# Designing a minibinder against baculoviral IAP repeat-containing protein 5.2

The target is baculoviral IAP repeat-containing protein 5.2 from Steinernema.

Target sequence: MTSSSGENEAISEHGAFVDPKYRLMTFKDWIYDSDPAALCTSKKLAEAGFISAVTPDDPYAASCAFCLKTLEWEAHDEPEQEHKSHCPKCLFVTMMLGDAPKELTVEDSIRLIFYRYGNVNCAVFRELHKRGELFEANIRDQLEKLTKNLQ

Starting binder sequence: DNNDKDPGTATGRFRMPAKKQLFIRGVAFIKRAVRERLPKLSKKLQKKIIKKLIKQLIKVVKQ

The predicted pose of the binder on its target:
């Protein structure tokens, strides 16, 4: 792959999760790995495109590394089927989770990297917009109160 | 450090250009809002209010 500034940055920042081994490594003491009856093991989650989203308040969360959808898992959930049903338009689902096994090409890897890159950036800009709206509402309220006090 | 978490987003930290954009947008909003809602105050007093509100904006940008 020949280097360009934009492609190198996207690959270095978002490329690791194309490899299911790196998705698997995000699961640390996943709660369902100790349950022999559970279907949503960390291995199955990683194979289905997920990475850990566990927090102290939510030990059951895992998110798709590509579409970023976060799901809370139950023992009998089948990761591939849950990903397909909840996120039918996710590029990983349409590209990799069909009826036949698919080997990832270099082109497919680049498509997944840029898909994740776009989704991460959209999430950042959505949060920025939310913060801006909340700040502006607060300023309007402060100025309204100040205007009344000056009258 | 190994305990440093980014609580600001589920997918990572805000990039520096995004925080700068939020700041620039916020300053423009503050100046416009003060001019439109408090036009009868002196320019000196308007500037004092703008400075105070910009300090609040800085806290929001750092969240």
């Amino acid at each position: 792959m020949t280097s360009s500034s934009g492609e190198n940055e996207a690959i270095s920042e978002h490329g690791a999760f194309v490899d299911p081994k790196y998705r698997l490594m995000t699961f640390k003491d996943w709660i369902y790995d100790s349950d022999p009856a559970a279907l949503c093991t960390s291995k199955k989650l990683a194979e289905a495109g997920f990475i850990s989203a566990v927090t102290p308040d939510d030990p059951y969360a895992a998110s798709c590394a590509f579409c970023l959808k976060t799901l809370e898992w139950e023992a009998h959930d089948e990761p591939e089927q849950e990903h397909k049903s909840h996120c039918p338009k996710c590029l990983f689902v349409t590209m990799m989770l069909g009826d036949a096994p698919k080997e990832l090409t270099v082109e497919d890897s680049i498509r997944l990297i840029f898909y994740r890159y776009g989704n991460v950036n959209c999430a950042v800009f959505r949060e920025l917009h939310k913060r801006g709206e909340l700040f502006e509402a607060n300023i309007r309220d402060q100025l309204e109160k100040l205007t009344k006090n000056l009258q | 450090d190994n305990n440093d978490k980014d609580p600001g987003t589920a997918t990572g930290r805000f990039r520096m250009p995004a925080k700068k954009q939020l700041f620039i947008r916020g300053v423009a909003f503050i100046k416009r809002a003060v001019r439109e809602r408090l036009p009868k105050l002196s320019k000196k007093l308007q500037k004092k209010i703008i400075k105070k509100l910009i300090k609040q904006l800085i806290k929001v940008v750092k969240q």

Every structure and binding change described here comes from computation, and none has been measured.

1. What happens when the starting binder takes T9H, in its opening loop, and L53F, in helix 2? Computed binding goes up, and this design becomes the template, the best so far. Neither threonine nor histidine at position 9 holds a steady contact. Leu53 touched the target's Ile139, and the larger phenylalanine also reaches Gln142 and Leu143 as the pose shifts. Fuller coverage of this mostly nonpolar patch is a plausible cause, although the substitutions are not separated here.

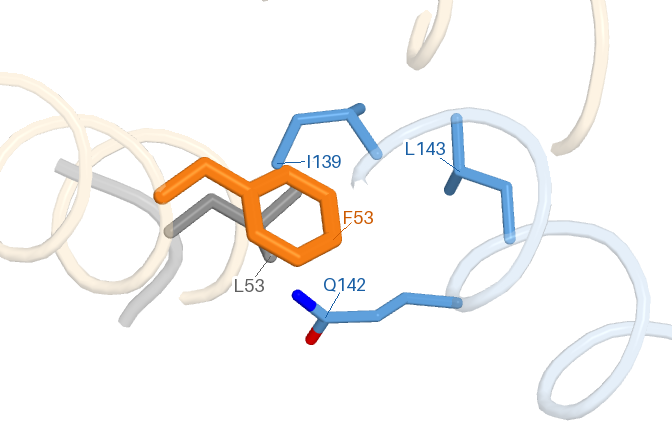
L53F beside the target's Ile139, Gln142 and Leu143, with the old side chain gray, the new one orange and target residues blue. Here and below, any dashes link polar atoms that lie close in one sampled model; a bond that most other predictions lack is treated as absent in the text.

2. What does A18L do in helix 1? Computed binding is essentially unchanged, so the template stays. Alanine rested against the target's Phe125, and leucine adds Leu128 in a shifted pose. The extra nonpolar contact brings no evident benefit in this design.

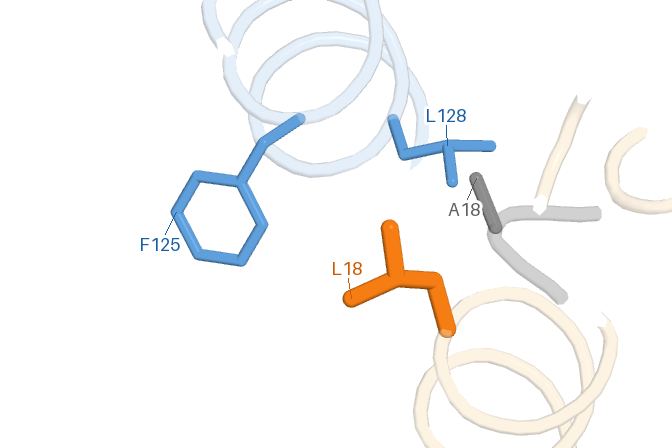
A18L with the target's Phe125 and Leu128.

3. How do Q21I and F29T, both in helix 1, fare together? The design scores below the template, and both are dropped. Position 21 trades a glancing contact with the target's Phe125 for one with Leu128. Phe29 lay across the target's Glu136, Ile139 and Arg140, whereas threonine meets only Glu136, with a hydrogen bond. The pose shifts, and the binder's Arg25 loses its salt bridge to Glu136. Neither substitution can be blamed alone.

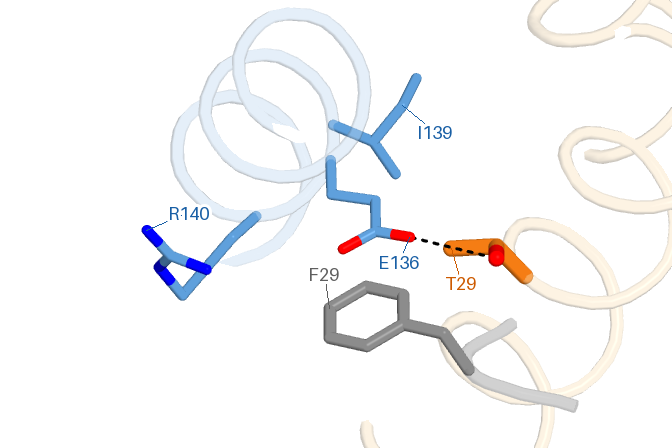
F29T with the target's Glu136, Ile139 and Arg140.

4. What comes of A10V, at the start of helix 1? The predicted effect is strongly negative, and it is discarded. Alanine only grazed the target's Val120, and with valine the binder cannot be placed reliably. So faint a contact does not explain the loss.

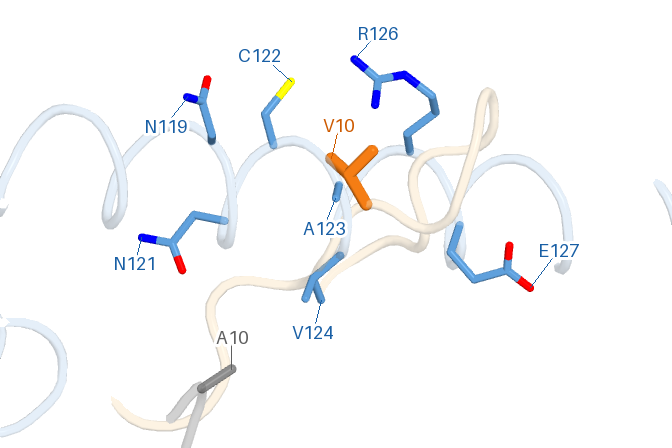
A10V laid onto the earlier pose, with the target's Asn119, Asn121, Cys122, Ala123, Val124, Arg126 and Glu127.

5. And R37S, at the other end of helix 1? Computed binding goes down sharply, so arginine stays. It brushed the target's Arg140, Leu143, Glu144 and Thr147, while the serine design has no dependable pose. Arginine's length or charge may matter more than these light contacts suggest.

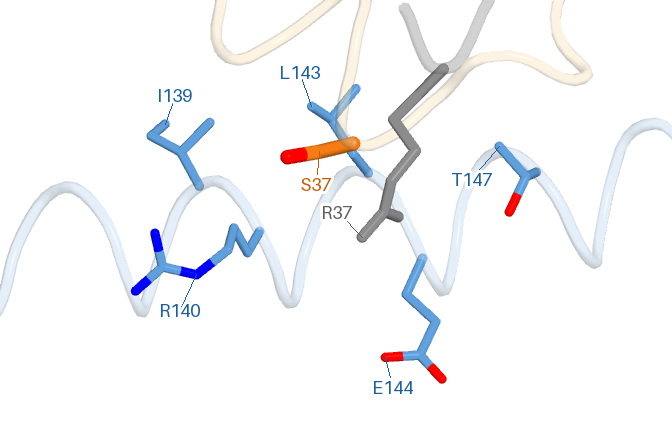
R37S laid onto the earlier pose, with the target's Ile139, Arg140, Leu143, Glu144 and Thr147.

6. How does F29W compare with the template? It scores below it and is set aside. Tryptophan meets the same target residues as phenylalanine, Glu136, Ile139 and Arg140, but the pose shifts. The bulkier double ring may fit less comfortably.

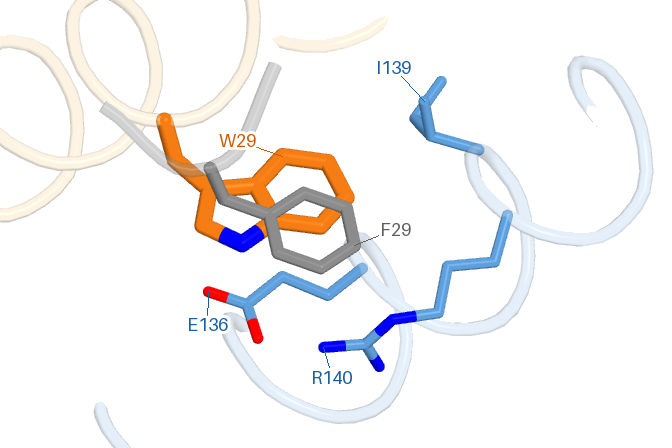
F29W with the target's Glu136, Ile139 and Arg140.

7. What is the effect of K52L in helix 2? It is predicted to impair binding, and lysine is kept. Neither side chain touches the target consistently. The pose moves, but the contacts offer no explanation.

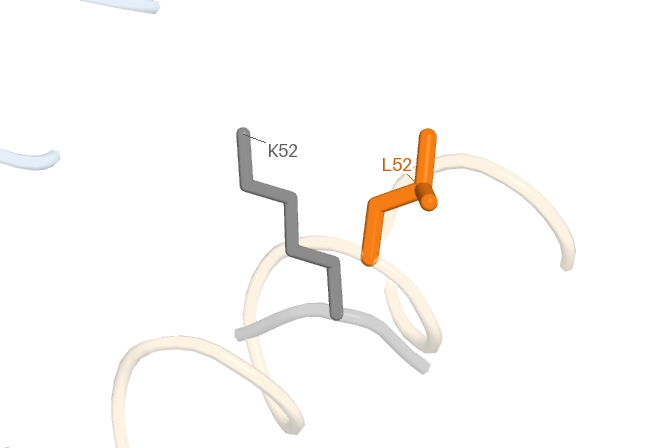
K52L, with the old binder laid onto the new pose and no target residue close enough to draw.

8. What about P17K in helix 1? The predicted effect is positive, giving a new template. Neither residue has a lasting contact, but the pose shifts. The binder's Phe14 now meets the target's Val124, and the binder's Arg15 forms a salt bridge with Glu127, though it also nears the like-charged Arg131. The binder's Ala18 leaves the target's Phe125. Proline lacks the backbone NH that helices use for hydrogen bonding, so replacing it may help this stretch settle against the target.

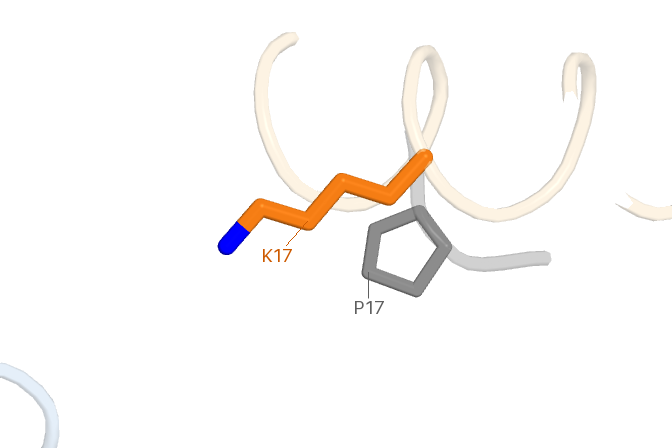
P17K, with no target residue close enough to draw.

9. What does A10D do to this template? The predicted effect is neutral, and alanine stays. It now lies against the target's Glu13, whereas aspartate lies against Tyr117. The acid is tolerated despite nearby target glutamates, but offers no advantage.

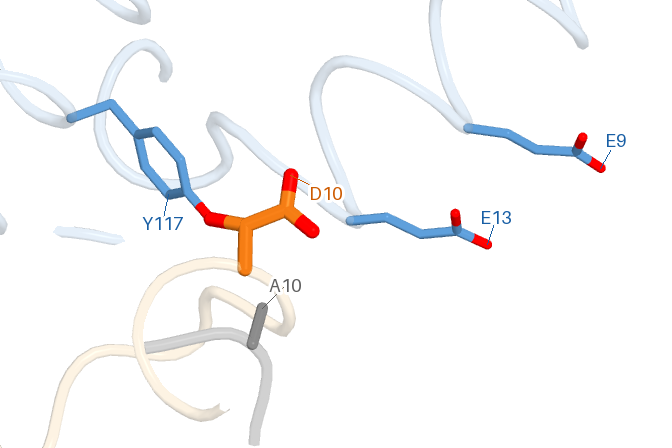
A10D with the target's Glu9, Glu13 and Tyr117.

10. How does L57Y fare in helix 2? Computed binding goes down, so leucine remains. Both side chains meet the target's Phe135, and the binder's Leu22 gains contact with Leu128. Tyrosine's bulk or polar hydroxyl may suit the spot beside Phe135 less well than leucine does.

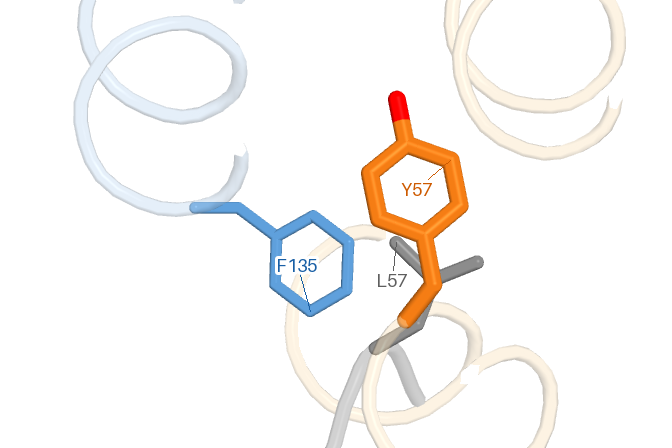
L57Y with the target's Phe135.

11. What follows from H9T, which restores the starting residue? The design scores above the template and replaces it. Histidine had no stable partner, while threonine now rests against the target's Glu13, which may help seat the loop. This also suggests that Phe53 supplied the gain in the first design, although the surrounding sequence has since changed.

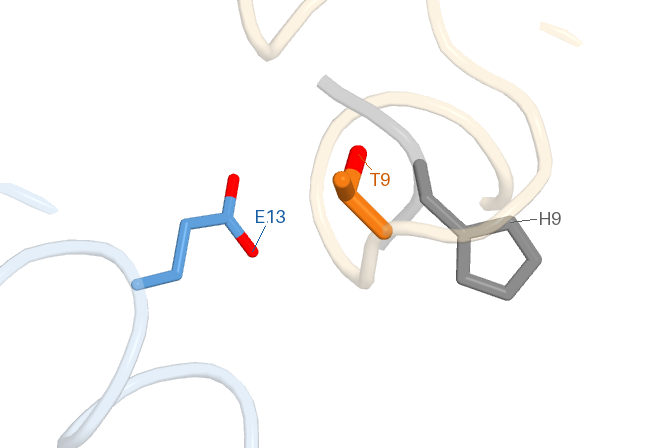
H9T with the target's Glu13, the old binder laid onto the new pose.

12. What does A10V do with Thr9 and Lys17 in place? It is predicted to improve binding and joins the template. Alanine touched the target's Tyr117 and made a backbone hydrogen bond with Glu13. Valine keeps these and also reaches the target's Glu9. The same substitution was very costly in design 4, so its benefit probably depends on how the changes at positions 9 and 17 seat this end of the binder.

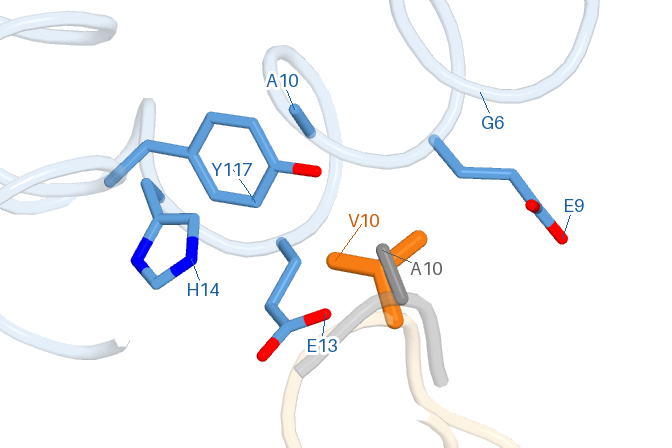
A10V with the target's Gly6, Glu9, Ala10, Glu13, His14 and Tyr117.

13. What happens with R37Y? The design scores far below the template and is dropped. Arginine lay against the target's Leu143, and tyrosine touches both Leu143 and Glu144, so lost contact is not the explanation. Like serine, tyrosine removes a positive charge near the acidic Glu144. That may matter, although arginine has no steady salt bridge there in this template.

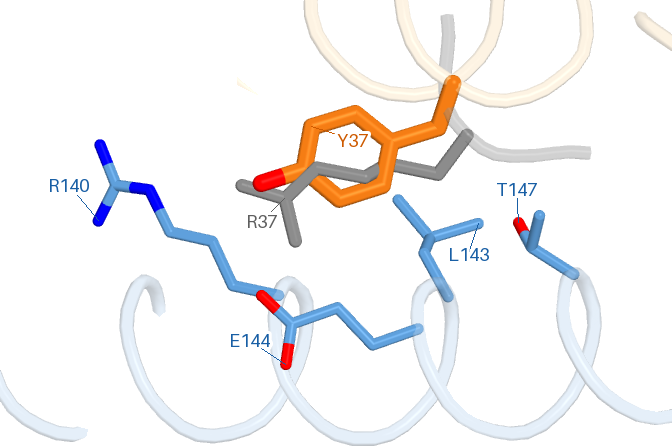
R37Y with the target's Arg140, Leu143, Glu144 and Thr147.

14. How does F29I compare? It scores about level with the template, which keeps phenylalanine. Isoleucine retains the target's Glu136 but gives up Ile139 and Arg140. Those contacts appear dispensable here, so their loss may not be what hurt design 3.

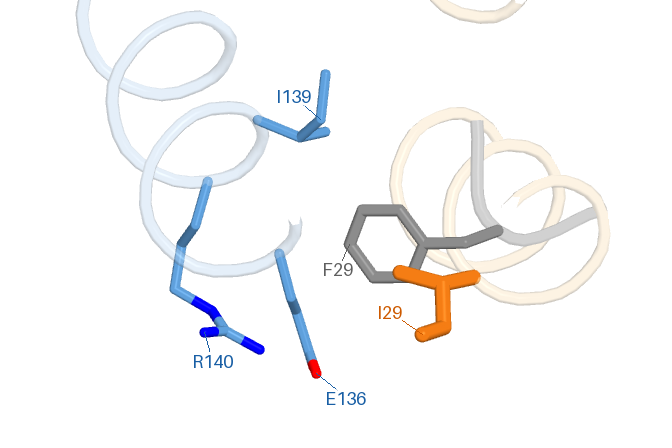
F29I with the target's Glu136, Ile139 and Arg140.

15. What does A18L do in the present template? Computed binding goes up, and leucine is carried forward. Alanine only skimmed the target's Leu128, whereas leucine spans Val124, Phe125 and Leu128. The binder's Phe14 loses the target's Phe125, and its Thr11 loses a hydrogen bond to the target's His14. Leucine made no difference in design 2, where it missed Val124, so the intervening substitutions may have positioned it to cover this hydrophobic patch more fully.

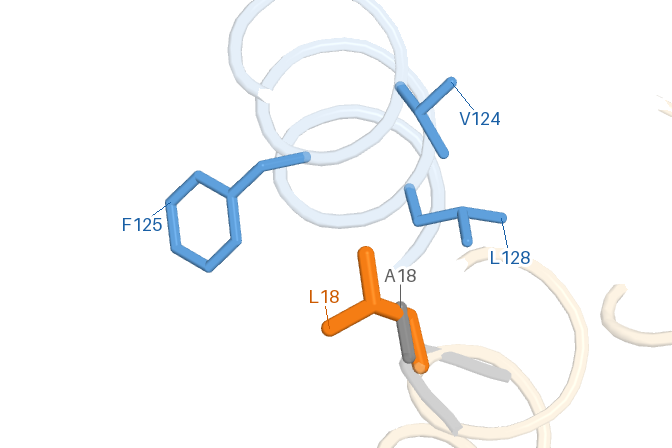
A18L with the target's Val124, Phe125 and Leu128.

16. What comes of K62E, a charge reversal at the end of helix 2? Computed binding holds about steady, and lysine stays. Either residue only brushes the target's Arg131, probably too loosely for its charge to count.

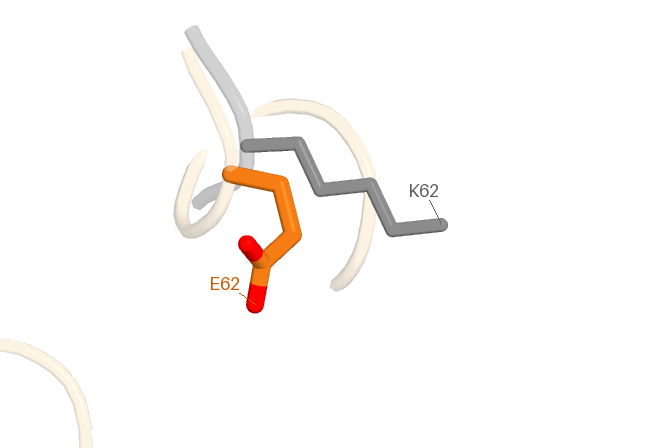
K62E, with no target residue close enough to draw.

17. And F29Y? The predicted effect is negligible, leaving the template as it is. Tyrosine keeps the target's Glu136 and Ile139 but loses Arg140, while the binder's Arg25 regains its salt bridge to Glu136. Position 29 seems to accept several medium-to-large side chains, though not one as bulky as tryptophan.

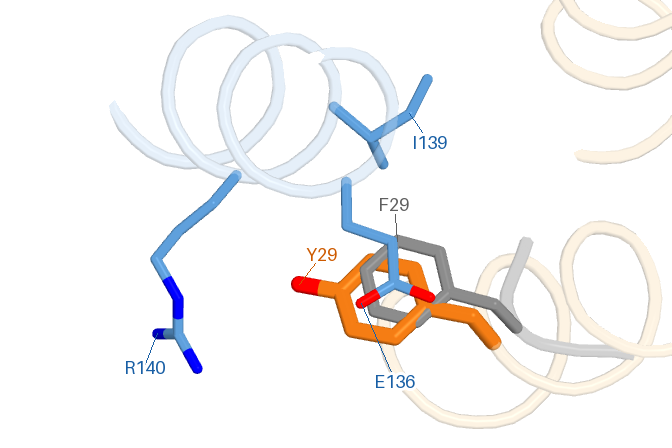
F29Y with the target's Glu136, Ile139 and Arg140.

18. What does F14H do in helix 1? The predicted effect is negative, so phenylalanine is retained. Both rings lie against the target's Asn121 and Val124. The smaller, more polar histidine is probably a poorer partner for the hydrophobic valine.

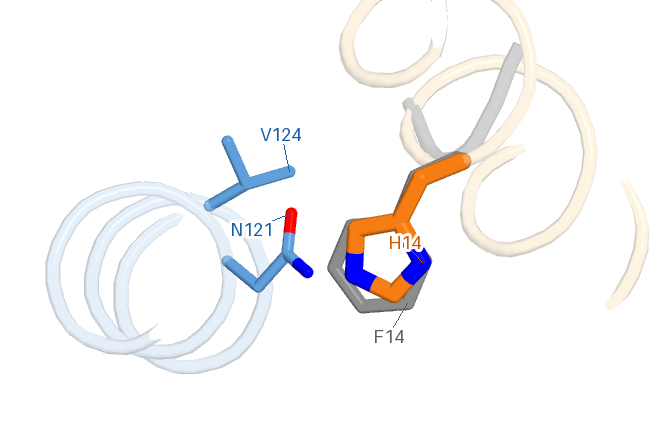
F14H with the target's Asn121 and Val124.

19. How does V10R fare? It is predicted to impair binding, and valine stays. Arginine keeps valine's contacts with the target's Glu9, Glu13 and Tyr117, reaches Gly6, and adds a salt bridge to Glu9 and a hydrogen bond to Tyr117. Other contacts form near the binder's N-terminus, but its Phe14 loses the target's Val124. The new polar bonds may not repay that loss and the cost of confining a long, charged side chain.

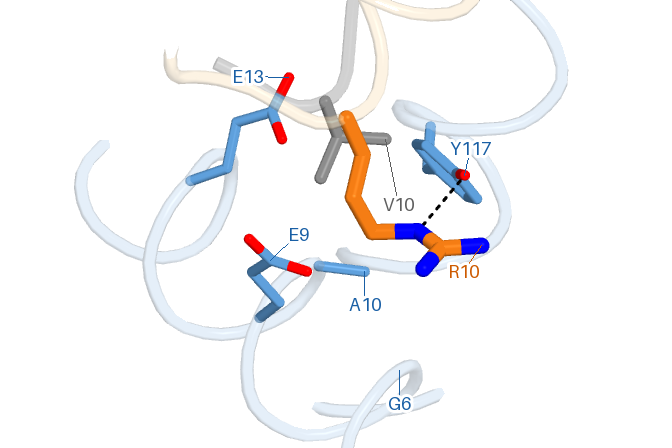
V10R with the target's Gly6, Glu9, Ala10, Glu13 and Tyr117.

The best design overall is design 15, which carries A10V, P17K, A18L and L53F, with Thr9 restored. Its computed binding is far above that of the starting binder, and its interface is predicted with confidence.

Final binder sequence: DNNDKDPGTVTGRFRMKLKKQLFIRGVAFIKRAVRERLPKLSKKLQKKIIKKFIKQLIKVVKQ

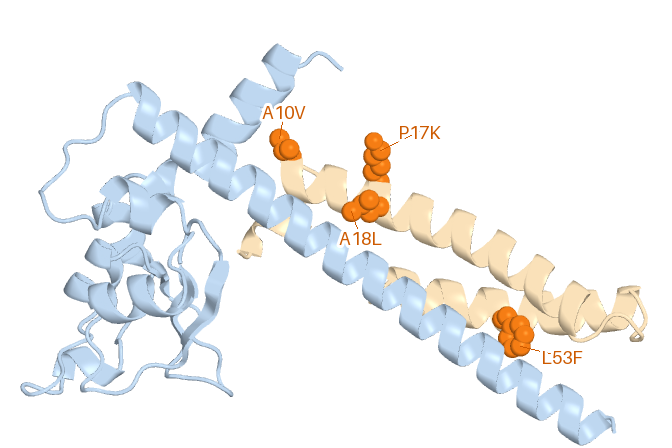
The final complex, with the target pale blue, the binder pale orange and side chains that differ from the start as orange spheres.

The predictions favor a binder that lays hydrophobic side chains along the target's long C-terminal helical stretch. The binder's Phe14 and Leu18 cover the patch formed by Val124, Phe125 and Leu128. Its Ile30, Leu57 and Val60 gather around the target's Phe135, Phe53 spans Ile139, Gln142 and Leu143, and Leu38 and Leu41 meet Leu143 and Leu150. Binder position 29 does about equally well with phenylalanine, tyrosine or isoleucine.

Near the target's Glu9, Glu13 and Tyr117, the predictions favor compact, uncharged residues, Thr9 and Val10, in a binder that has lysine in place of Pro17. The modelled interface also has salt bridges from the binder's Asp1, Arg13 and Arg15 to the target's Arg116, Glu9 and Glu127, respectively, though these residues were never varied.

The predictions argue most strongly for keeping the binder's Arg37, despite its sparse contacts. They also disfavor leucine at 52, tryptophan at 29, tyrosine at 57, histidine at 9 or 14, and arginine at 10. Added contacts alone do not assure better computed binding, and a substitution such as A10V or A18L is best judged again once its neighbors have changed.